The target is a HypC/HybG/HupF family chaperone from Alphaproteobacteria, possibly just one domain of it. Proteins of this family help assemble hydrogenases. The site spans its N-terminal segment, nearby strands and a helical stretch toward the C-terminus.

Target sequence: MCIAVPAEVVSSDGMTALVDVYGDRFRVDLTMMSEQVAPGDFLAVQARRFAVTKIAREEAEAARAFFEDIFPELAARVRGAGIEPAP

Starting antibody Fv: VH: QVQLVQSGAEVKKPGSSVKVSCKTSGGSISDYHYNWVRQAPGQGPEWMGRVFPKDGKTNYAQKFQGRITITADKSTSTAYMELSSLTSEDTAIYYCARSDDIDLAIIFAYWGQGTLVTVSS VL: QSVLTQPPSASGTPGQRVTISCSGSSSNTYLFIVNWYQHLPGTAPKLLMSSDGDRASGVPARFSGSKSGTSASLAISGLRSEDEADYYCASVDYRLRAWVFGGGTKLTVL

Structure prediction before any mutation:
Amino acid sequence: MCIAVPAEVVSSDGMTALVDVYGDRFRVDLTMMSEQVAPGDFLAVQARRFAVTKIAREEAEAARAFFEDIFPELAARVRGAGIEPAP
Amino acid sequence: QVQLVQSGAEVKKPGSSVKVSCKTSGGSISDYHYNWVRQAPGQGPEWMGRVFPKDGKTNYAQKFQGRITITADKSTSTAYMELSSLTSEDTAIYYCARSDDIDLAIIFAYWGQGTLVTVSS
Amino acid sequence: QSVLTQPPSASGTPGQRVTISCSGSSSNTYLFIVNWYQHLPGTAPKLLMSSDGDRASGVPARFSGSKSGTSASLAISGLRSEDEADYYCASVDYRLRAWVFGGGTKLTVL
Repeated sequence: MCIAVPAEVVSSDGMTALVDVYGDRFRVDLTMMSEQVAPGDFLAVQARRFAVTKIAREEAEAARAFFEDIFPELAARVRGAGIEPAP
Repeated sequence: QVQLVQSGAEVKKPGSSVKVSCKTSGGSISDYHYNWVRQAPGQGPEWMGRVFPKDGKTNYAQKFQGRITITADKSTSTAYMELSSLTSEDTAIYYCARSDDIDLAIIFAYWGQGTLVTVSS
Repeated sequence: QSVLTQPPSASGTPGQRVTISCSGSSSNTYLFIVNWYQHLPGTAPKLLMSSDGDRASGVPARFSGSKSGTSASLAISGLRSEDEADYYCASVDYRLRAWVFGGGTKLTVL
């Protein structure tokens, strides 16, 4: 997994966060982070496992727009996974 | 064994256009992205754009939008890059490069030998 | 000026370990992988490292790569005269909507 896509924080317990990437939700490890995260924050996530840093919302949206422009087949594959939002 | 063979060096006048070719040895080019990268003297490499030959879709760096055209001819397994309205700042070695990892079109695994384009008055 | 920052030169003697740095920003190396290319004068550039540390096929194990934050590093242990080349880091940048490269590091083996 060589491309990071910004992930939106849905919830956090301080050690992990549930994040959302195009409706695909998974848990990530926060132990590499130097700051706290909150719902609505965007994170750089590696290997779908490790959060690295926060990204401002406008930056996350720009990065996602670039990702859809340059890697449209991968973005469509993620959206087509049909993963429902966590409650 | 993948090889990308580019057309020969060109000397151009300001205001003209150049079209550089990049021929892939062997089979079909349809499933790979073909990128164009240039390197001016004393500068780092600069990505210009790419084409996906299967459907002809292109992406261009904003700096070149409006004066670059990248195409592919599947029947000859050749990609082309045309740059118009040349200035002396376009003097560089132009490389083609293939991305052959579908998930990670970021990686340029194979490169052509380069084509020197000199723009002088 | 190059988007990614590399030292313009590096040197070492045979057998030494040399490290080449690559500094990016939040819009490129923070989010996206860093690749390394080796360029020997008169030849096509060649993929050396992908995915921050994965060696390309045929690249000796003495080449390694890593990334921390916005900075990436290429290390060459057991330096050999054949390693004398130009080395470039590369990534993508979402603000520029482009691939971006370092200015290159000329490695001299003394």

All structures and binding outcomes here are computed predictions, and none comes from an assay. Numbering is sequential along each chain. Antibody residues are labelled VH or VL, and unlabelled ones belong to the target.

## Mutant 1: VL 51 and 94

The mutant combining VL serine 51 to tryptophan with VL tyrosine 94 to asparagine was predicted to bind far more weakly than the starting design. VL Ser51 had only grazed Cys2, but VL Tyr94, in CDR-L3, had hydrogen-bonded to Glu59 and lain against Glu59, Ala62, Ala63 and Phe66. Asparagine is probably too small to cover that helix face, though no reliable pose emerged to show it.

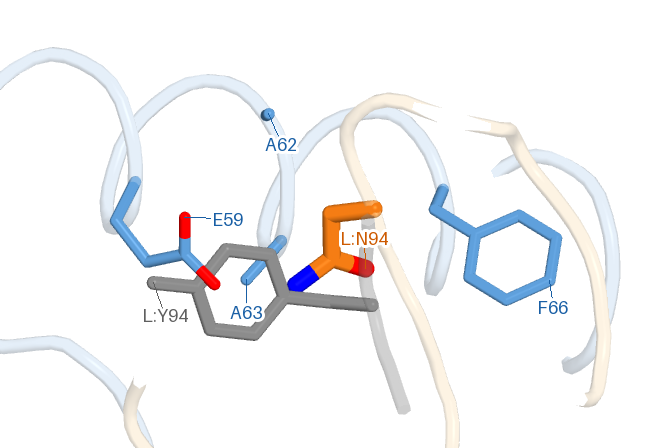
VL tyrosine 94 to asparagine beside Glu59, Ala62, Ala63 and Phe66, with the old side chain gray, the new one orange and target residues blue. The close-ups each come from a single predicted structure, whose polar contacts are dashed; some don't hold up in repeat predictions, and the text doesn't count them.

## Mutant 2: VH 59

With VH asparagine 59 to aspartate, the modelled complex stayed about as strong as before. The CDR-H2 asparagine had hydrogen-bonded to Asp69 and touched Ile70, whereas aspartate put a negative charge beside Asp69. A new contact between VH His33 and Pro72 may have offset this. The mutation was not kept.

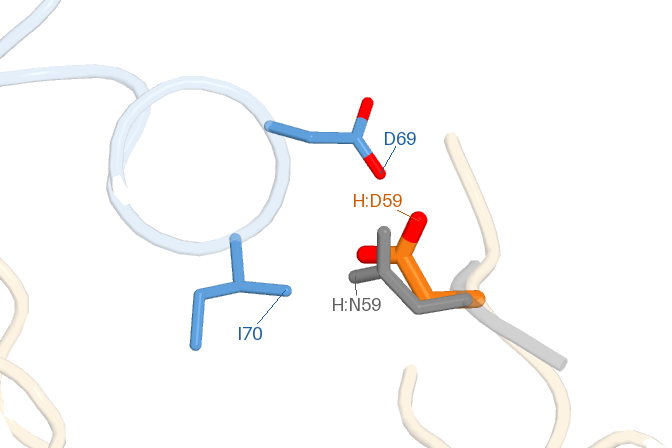
VH asparagine 59 to aspartate, with Asp69 and Ile70.

## Mutant 3: VL 51 and 94

For VL serine 51 to threonine plus VL tyrosine 94 to asparagine, the takeaway was that predicted binding deteriorated. Again there was no trustworthy pose. The drop was smaller than in mutant 1, suggesting that tryptophan at VL 51 had added its own penalty. The shared loss of the tyrosine ring was the likeliest common cause.

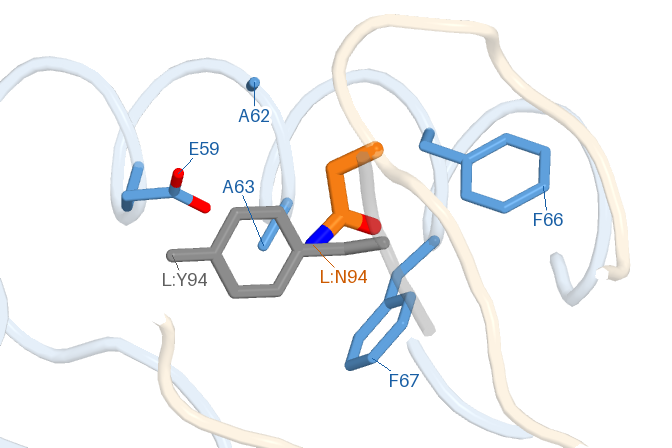
VL tyrosine 94 to asparagine, with Glu59, Ala62, Ala63, Phe66 and Phe67.

## Mutant 4: VL 30 and 97

The mutant carrying VL tyrosine 30 to glutamine and VL arginine 97 to histidine was expected to bind more strongly, and became the best design so far. In CDR-L3, histidine kept the Phe66 contact and traded arginine's salt bridge with Asp69 for a hydrogen bond and close packing. In CDR-L1, glutamine mostly gave up tyrosine's contact with Thr53, and VL Leu31 lost Ile55. The compact histidine seemed the likelier contributor, but it was not tested alone.

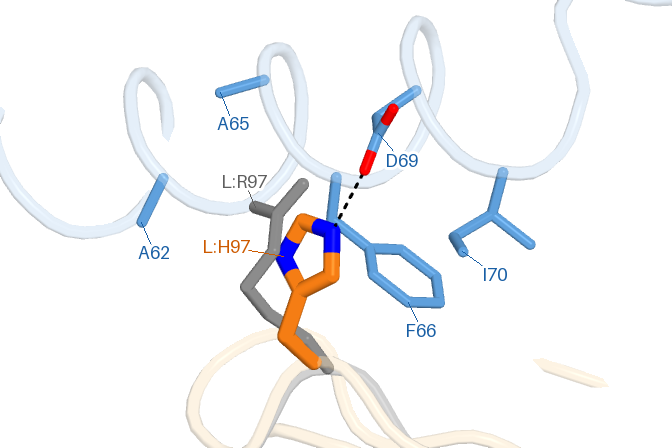
VL arginine 97 to histidine, with Ala62, Ala65, Phe66, Asp69 and Ile70.

## Mutant 5: VH 33 and 105

Owing to VH histidine 33 to tyrosine and VH alanine 105 to proline, the modelled complex strengthened, and both were carried forward. Neither old residue had a consistent contact in the preceding design. The tyrosine reached from CDR-H1 to hydrogen-bond with Glu73, the proline settled against Phe71, and VH Leu104 picked up Ile3 and Phe71. Proline may have stiffened CDR-H3 in a useful shape.

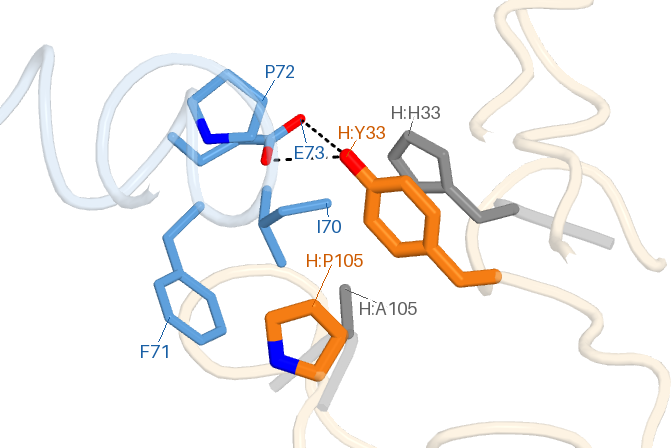
VH alanine 105 to proline and VH histidine 33 to tyrosine, with Ile70, Phe71, Pro72 and Glu73.

## Mutant 6: VH 102

The takeaway for VH isoleucine 102 to aspartate was that predicted binding held steady. Isoleucine had rested against Glu73, while aspartate hardly reached it, so this CDR-H3 contact apparently contributed little. Isoleucine stayed.

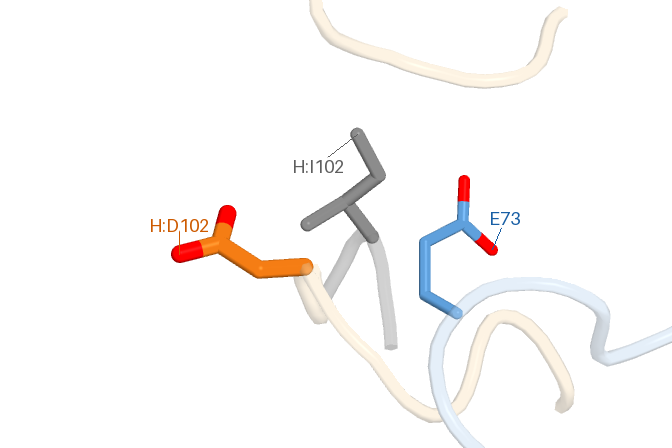
VH isoleucine 102 to aspartate, with Glu73.

## Mutant 7: VL 50 and 92

The mutant with VL serine 50 to phenylalanine and VL valine 92 to lysine was predicted to bind far more weakly than the best design so far. No dependable pose was found. VL Val92 had sat against Phe66, a nonpolar setting where a charge would probably be costly. Framework residue VL Ser50 had no regular target contact, but a bulky ring there could also have disturbed the Fv.

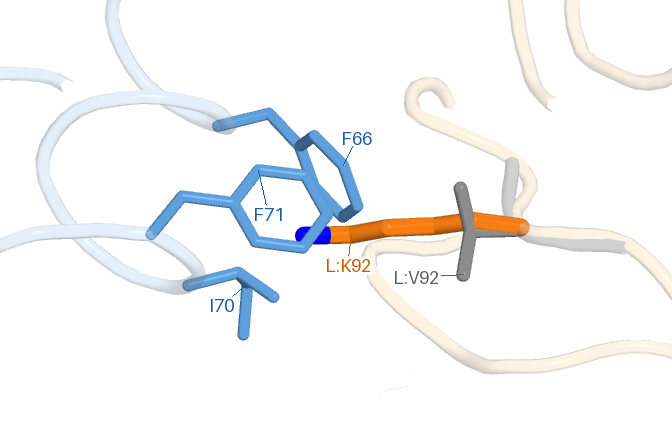
VL valine 92 to lysine, laid onto the earlier design's pose, with Phe66, Ile70 and Phe71.

## Mutant 8: VH 102 and VL 51

After VH isoleucine 102 to leucine and VL serine 51 to aspartate, the computed complex was about as strong as before. Leucine touched Glu73 as isoleucine had. The CDR-L2 aspartate met Cys2, where serine had only brushed Met1, while VH Leu104 lost Phe71. These small changes may have cancelled, and neither mutation was kept.

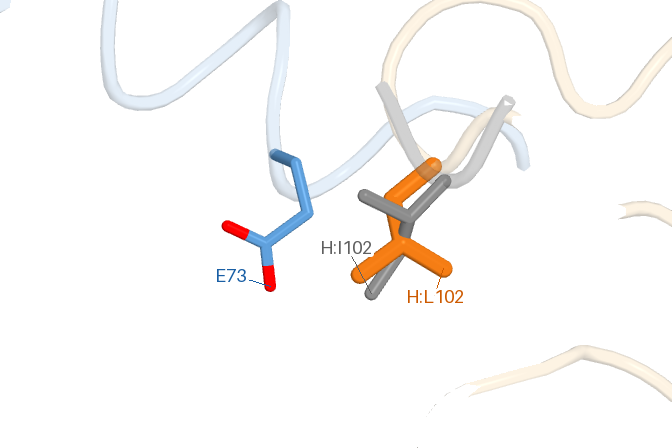
VH isoleucine 102 to leucine, with Glu73.

## Mutant 9: VH 33 and 105

For VH tyrosine 33 to arginine with VH proline 105 to valine, predicted binding deteriorated. Arginine turned the hydrogen bond with Glu73 into a salt bridge, but valine only skimmed Ile3 and Phe71. The pose shifted: VH Ile102 lost Glu73, VH Leu104 lost Ile3, and VL Leu31 exchanged packing on Ala4 for Ile55. The new charge pair apparently could not repay the looser fit.

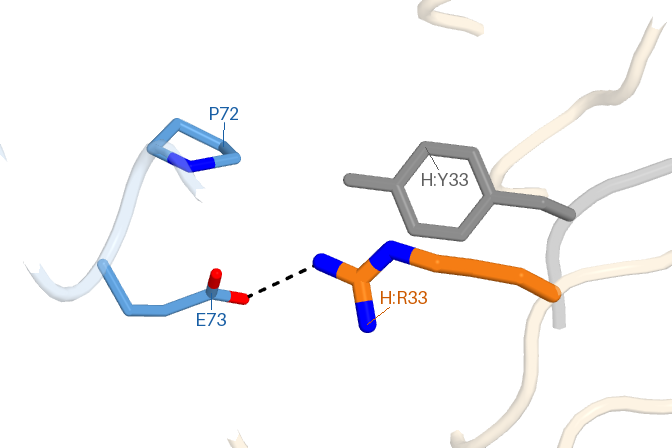
VH tyrosine 33 to arginine, with Pro72 and Glu73.

## Mutant 10: VH 103 and 104

The mutant pairing VH aspartate 103 to glycine with VH leucine 104 to isoleucine was expected to bind on par with the best design so far. Glycine gave up a salt bridge to Arg77 and merely grazed Glu73 and Leu74, while isoleucine touched Met1 in place of Ile3 and Phe71. The contacts did not explain why these losses cost so little. Neither mutation was kept.

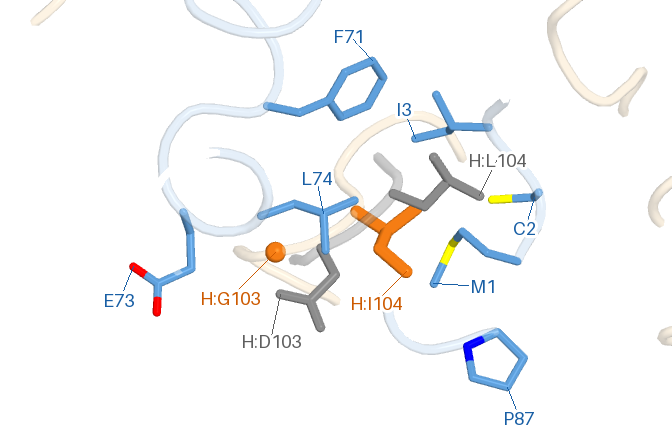
VH aspartate 103 to glycine and VH leucine 104 to isoleucine, with Met1, Cys2, Ile3, Phe71, Glu73 and Leu74.

## Mutant 11: VH 103 and VL 31

Owing to VH aspartate 103 to glutamate and VL leucine 31 to phenylalanine, the modelled complex strengthened, giving a new best design so far. The longer glutamate kept the Arg77 salt bridge and also touched Glu73. Phenylalanine preserved the backbone hydrogen bond and packing with Ala4, and added Val5, Ala44 and Ile55. Its ring plausibly filled this nonpolar patch better, though either mutation could have helped.

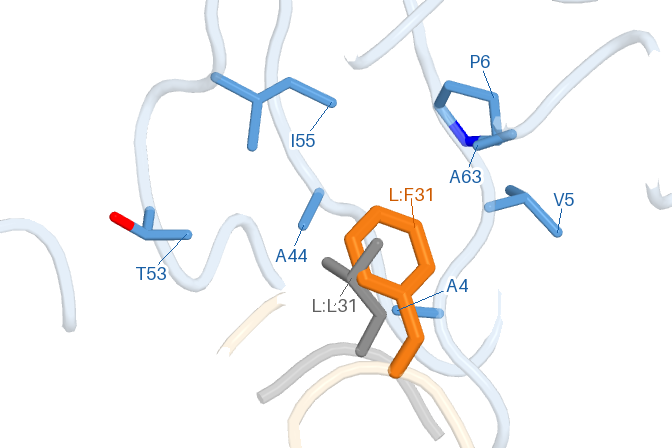
VL leucine 31 to phenylalanine, with Ala4, Val5, Pro6, Ala44, Thr53, Ile55 and Ala63.

## Mutant 12: VH 103 and VL 97

The takeaway for VH glutamate 103 to aspartate plus VL histidine 97 to arginine was weaker predicted binding. Both restored starting residues. Aspartate still paired with Arg77 but lost Glu73, and arginine regained its Asp69 salt bridge but lost histidine's contact with Ile70. Fit seemed to matter more than an extra charge pair, although the two effects could not be separated.

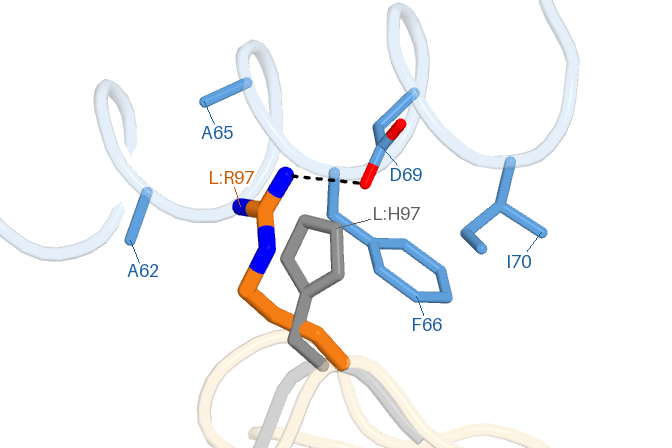
VL histidine 97 to arginine, with Ala62, Ala65, Phe66, Asp69 and Ile70.

## Mutant 13: VL 54 and 94

The mutant with VL aspartate 54 to glutamate and VL tyrosine 94 to proline was predicted to bind more weakly than the best design so far. Neither acid at VL 54 made a lasting contact, which pointed to the proline. It retained Ala63 and Phe66 but lost Glu59 and Ala62. Nearby, VL Phe31 lost Val5, and VL Phe32 lost Phe66 and Phe71.

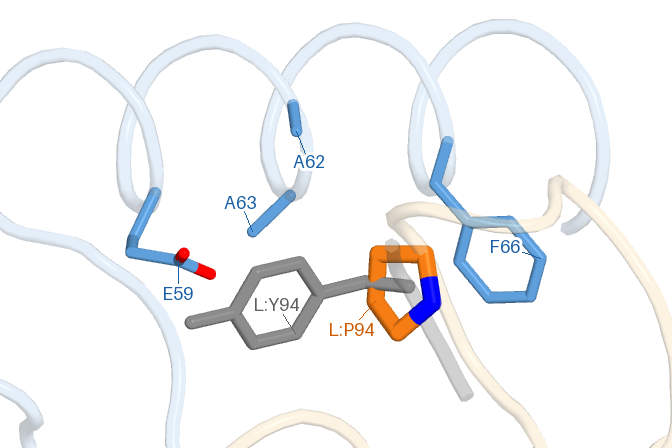
VL tyrosine 94 to proline, with Glu59, Ala62, Ala63 and Phe66.

## Mutant 14: VL 30

Owing to VL glutamine 30 to tryptophan alone, the computed complex strengthened, and the mutation was kept. Glutamine had only brushed Gln46, Val52 and Thr53, whereas tryptophan lay against Ala44, Val52 and Thr53. VL Phe31 exchanged Ala44 for Phe67. The broad indole probably covered these strand residues better than a flexible polar chain could.

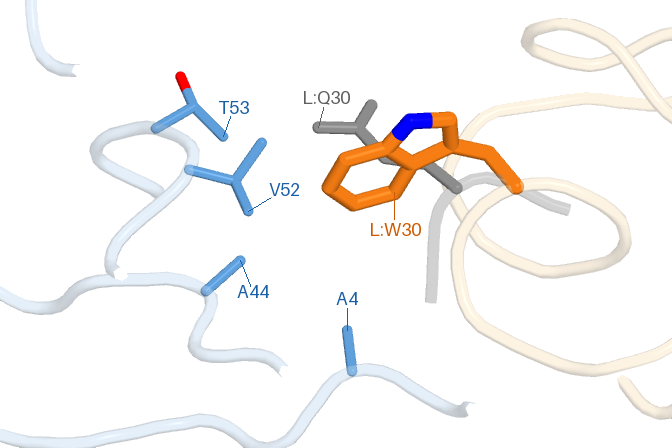
VL glutamine 30 to tryptophan, with Ala4, Ala44, Val52 and Thr53.

## Mutant 15: VH 106 and VL 94

For VH isoleucine 106 to methionine with VL tyrosine 94 to arginine, predicted binding deteriorated sharply. Methionine kept Phe71 and added Ile3. Arginine formed a salt bridge with Glu59 and still touched Ala63 and Phe66, but no longer packed against Glu59 or Ala62. VL Trp30 gained Ala4 and Ile55, and VH Tyr33 renewed its Glu73 hydrogen bond. However, VL Phe31 lost both its packing and backbone bond with Ala4, and VH Leu104 lost Phe71. Removing the ring may have unsettled the wider interface, though methionine could share the blame.

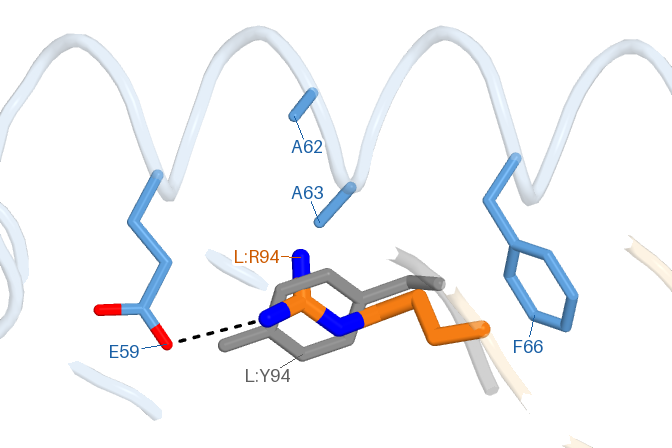
VL tyrosine 94 to arginine, with Glu59, Ala62, Ala63 and Phe66.

## Mutant 16: VL 33 and 94

The mutant combining VL isoleucine 33 to leucine with VL tyrosine 94 to phenylalanine was expected to bind on par with the best design so far, and was not kept. Leucine held Met1 and added Ile3. Phenylalanine lost the Glu59 hydrogen bond but preserved tyrosine's packing along the helix. Unless leucine masked a loss, the ring mattered more than the hydroxyl.

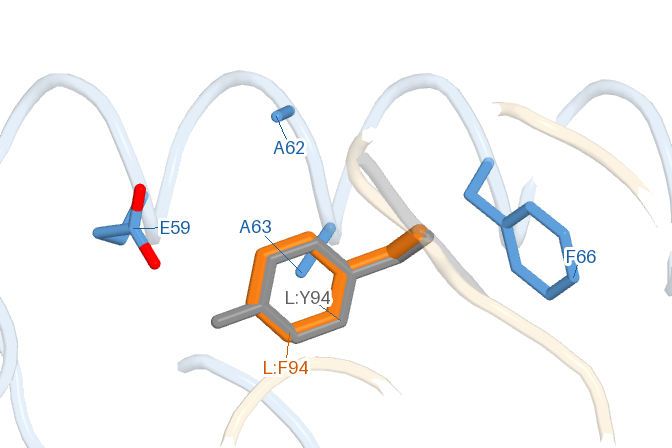
VL tyrosine 94 to phenylalanine, with Glu59, Ala62, Ala63 and Phe66.

## The best design and what the target wants

Mutant 14 was the best overall, with a confidently modelled interface and far stronger predicted binding than the start. Its new residues were VH Tyr33, Glu103 and Pro105, and VL Trp30, Phe31 and His97.

Final sequences: VH: QVQLVQSGAEVKKPGSSVKVSCKTSGGSISDYYYNWVRQAPGQGPEWMGRVFPKDGKTNYAQKFQGRITITADKSTSTAYMELSSLTSEDTAIYYCARSDDIELPIIFAYWGQGTLVTVSS VL: QSVLTQPPSASGTPGQRVTISCSGSSSNTWFFIVNWYQHLPGTAPKLLMSSDGDRASGVPARFSGSKSGTSASLAISGLRSEDEADYYCASVDYRLHAWVFGGGTKLTVL

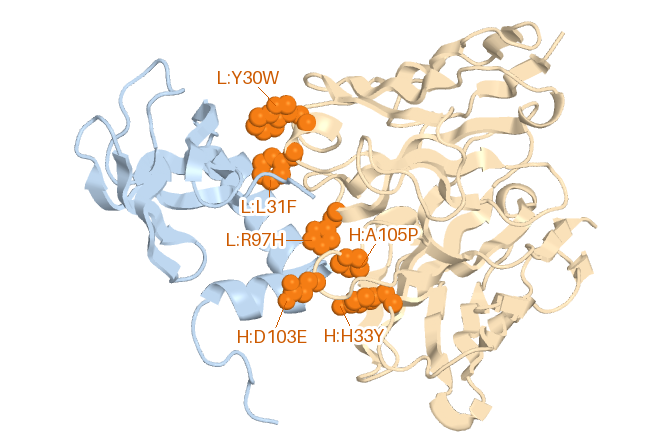
The whole final complex, with the target pale blue, the antibody pale orange and side chains that differ from the start as orange spheres.

The predictions favor aromatic cover of the target's nonpolar surface. That means tyrosine or phenylalanine at VL 94 along the helix from Glu59 to Phe66, and tryptophan at VL 30 over Ala44, Val52 and Thr53. They also favor phenylalanine at VL 31, with its backbone bonded to Ala4. Around Ile3, Phe66, Ile70 and Phe71, the modelled interface rests on hydrophobic side chains: VL Phe32, Val92 and Trp99, and VH Leu104, Pro105 and Ile106.

Among polar contacts, the favored design pairs VL His97 and VH Lys57 and Asn59 with Asp69, VL Arg95 with Glu59, and VH Glu103 with Arg77. VH Arg50 bonds to the Ile70 backbone, while the bond from VH Tyr33 to Glu73 came and went. VH 59 and 102 tolerated the substitutions tried.

The predictions argue against non-aromatic residues at VL 94 and against trading close packing for a salt bridge. Lysine at VL 92 and bulky rings at VL 50 or 51 also look risky, though each was tested only alongside another mutation.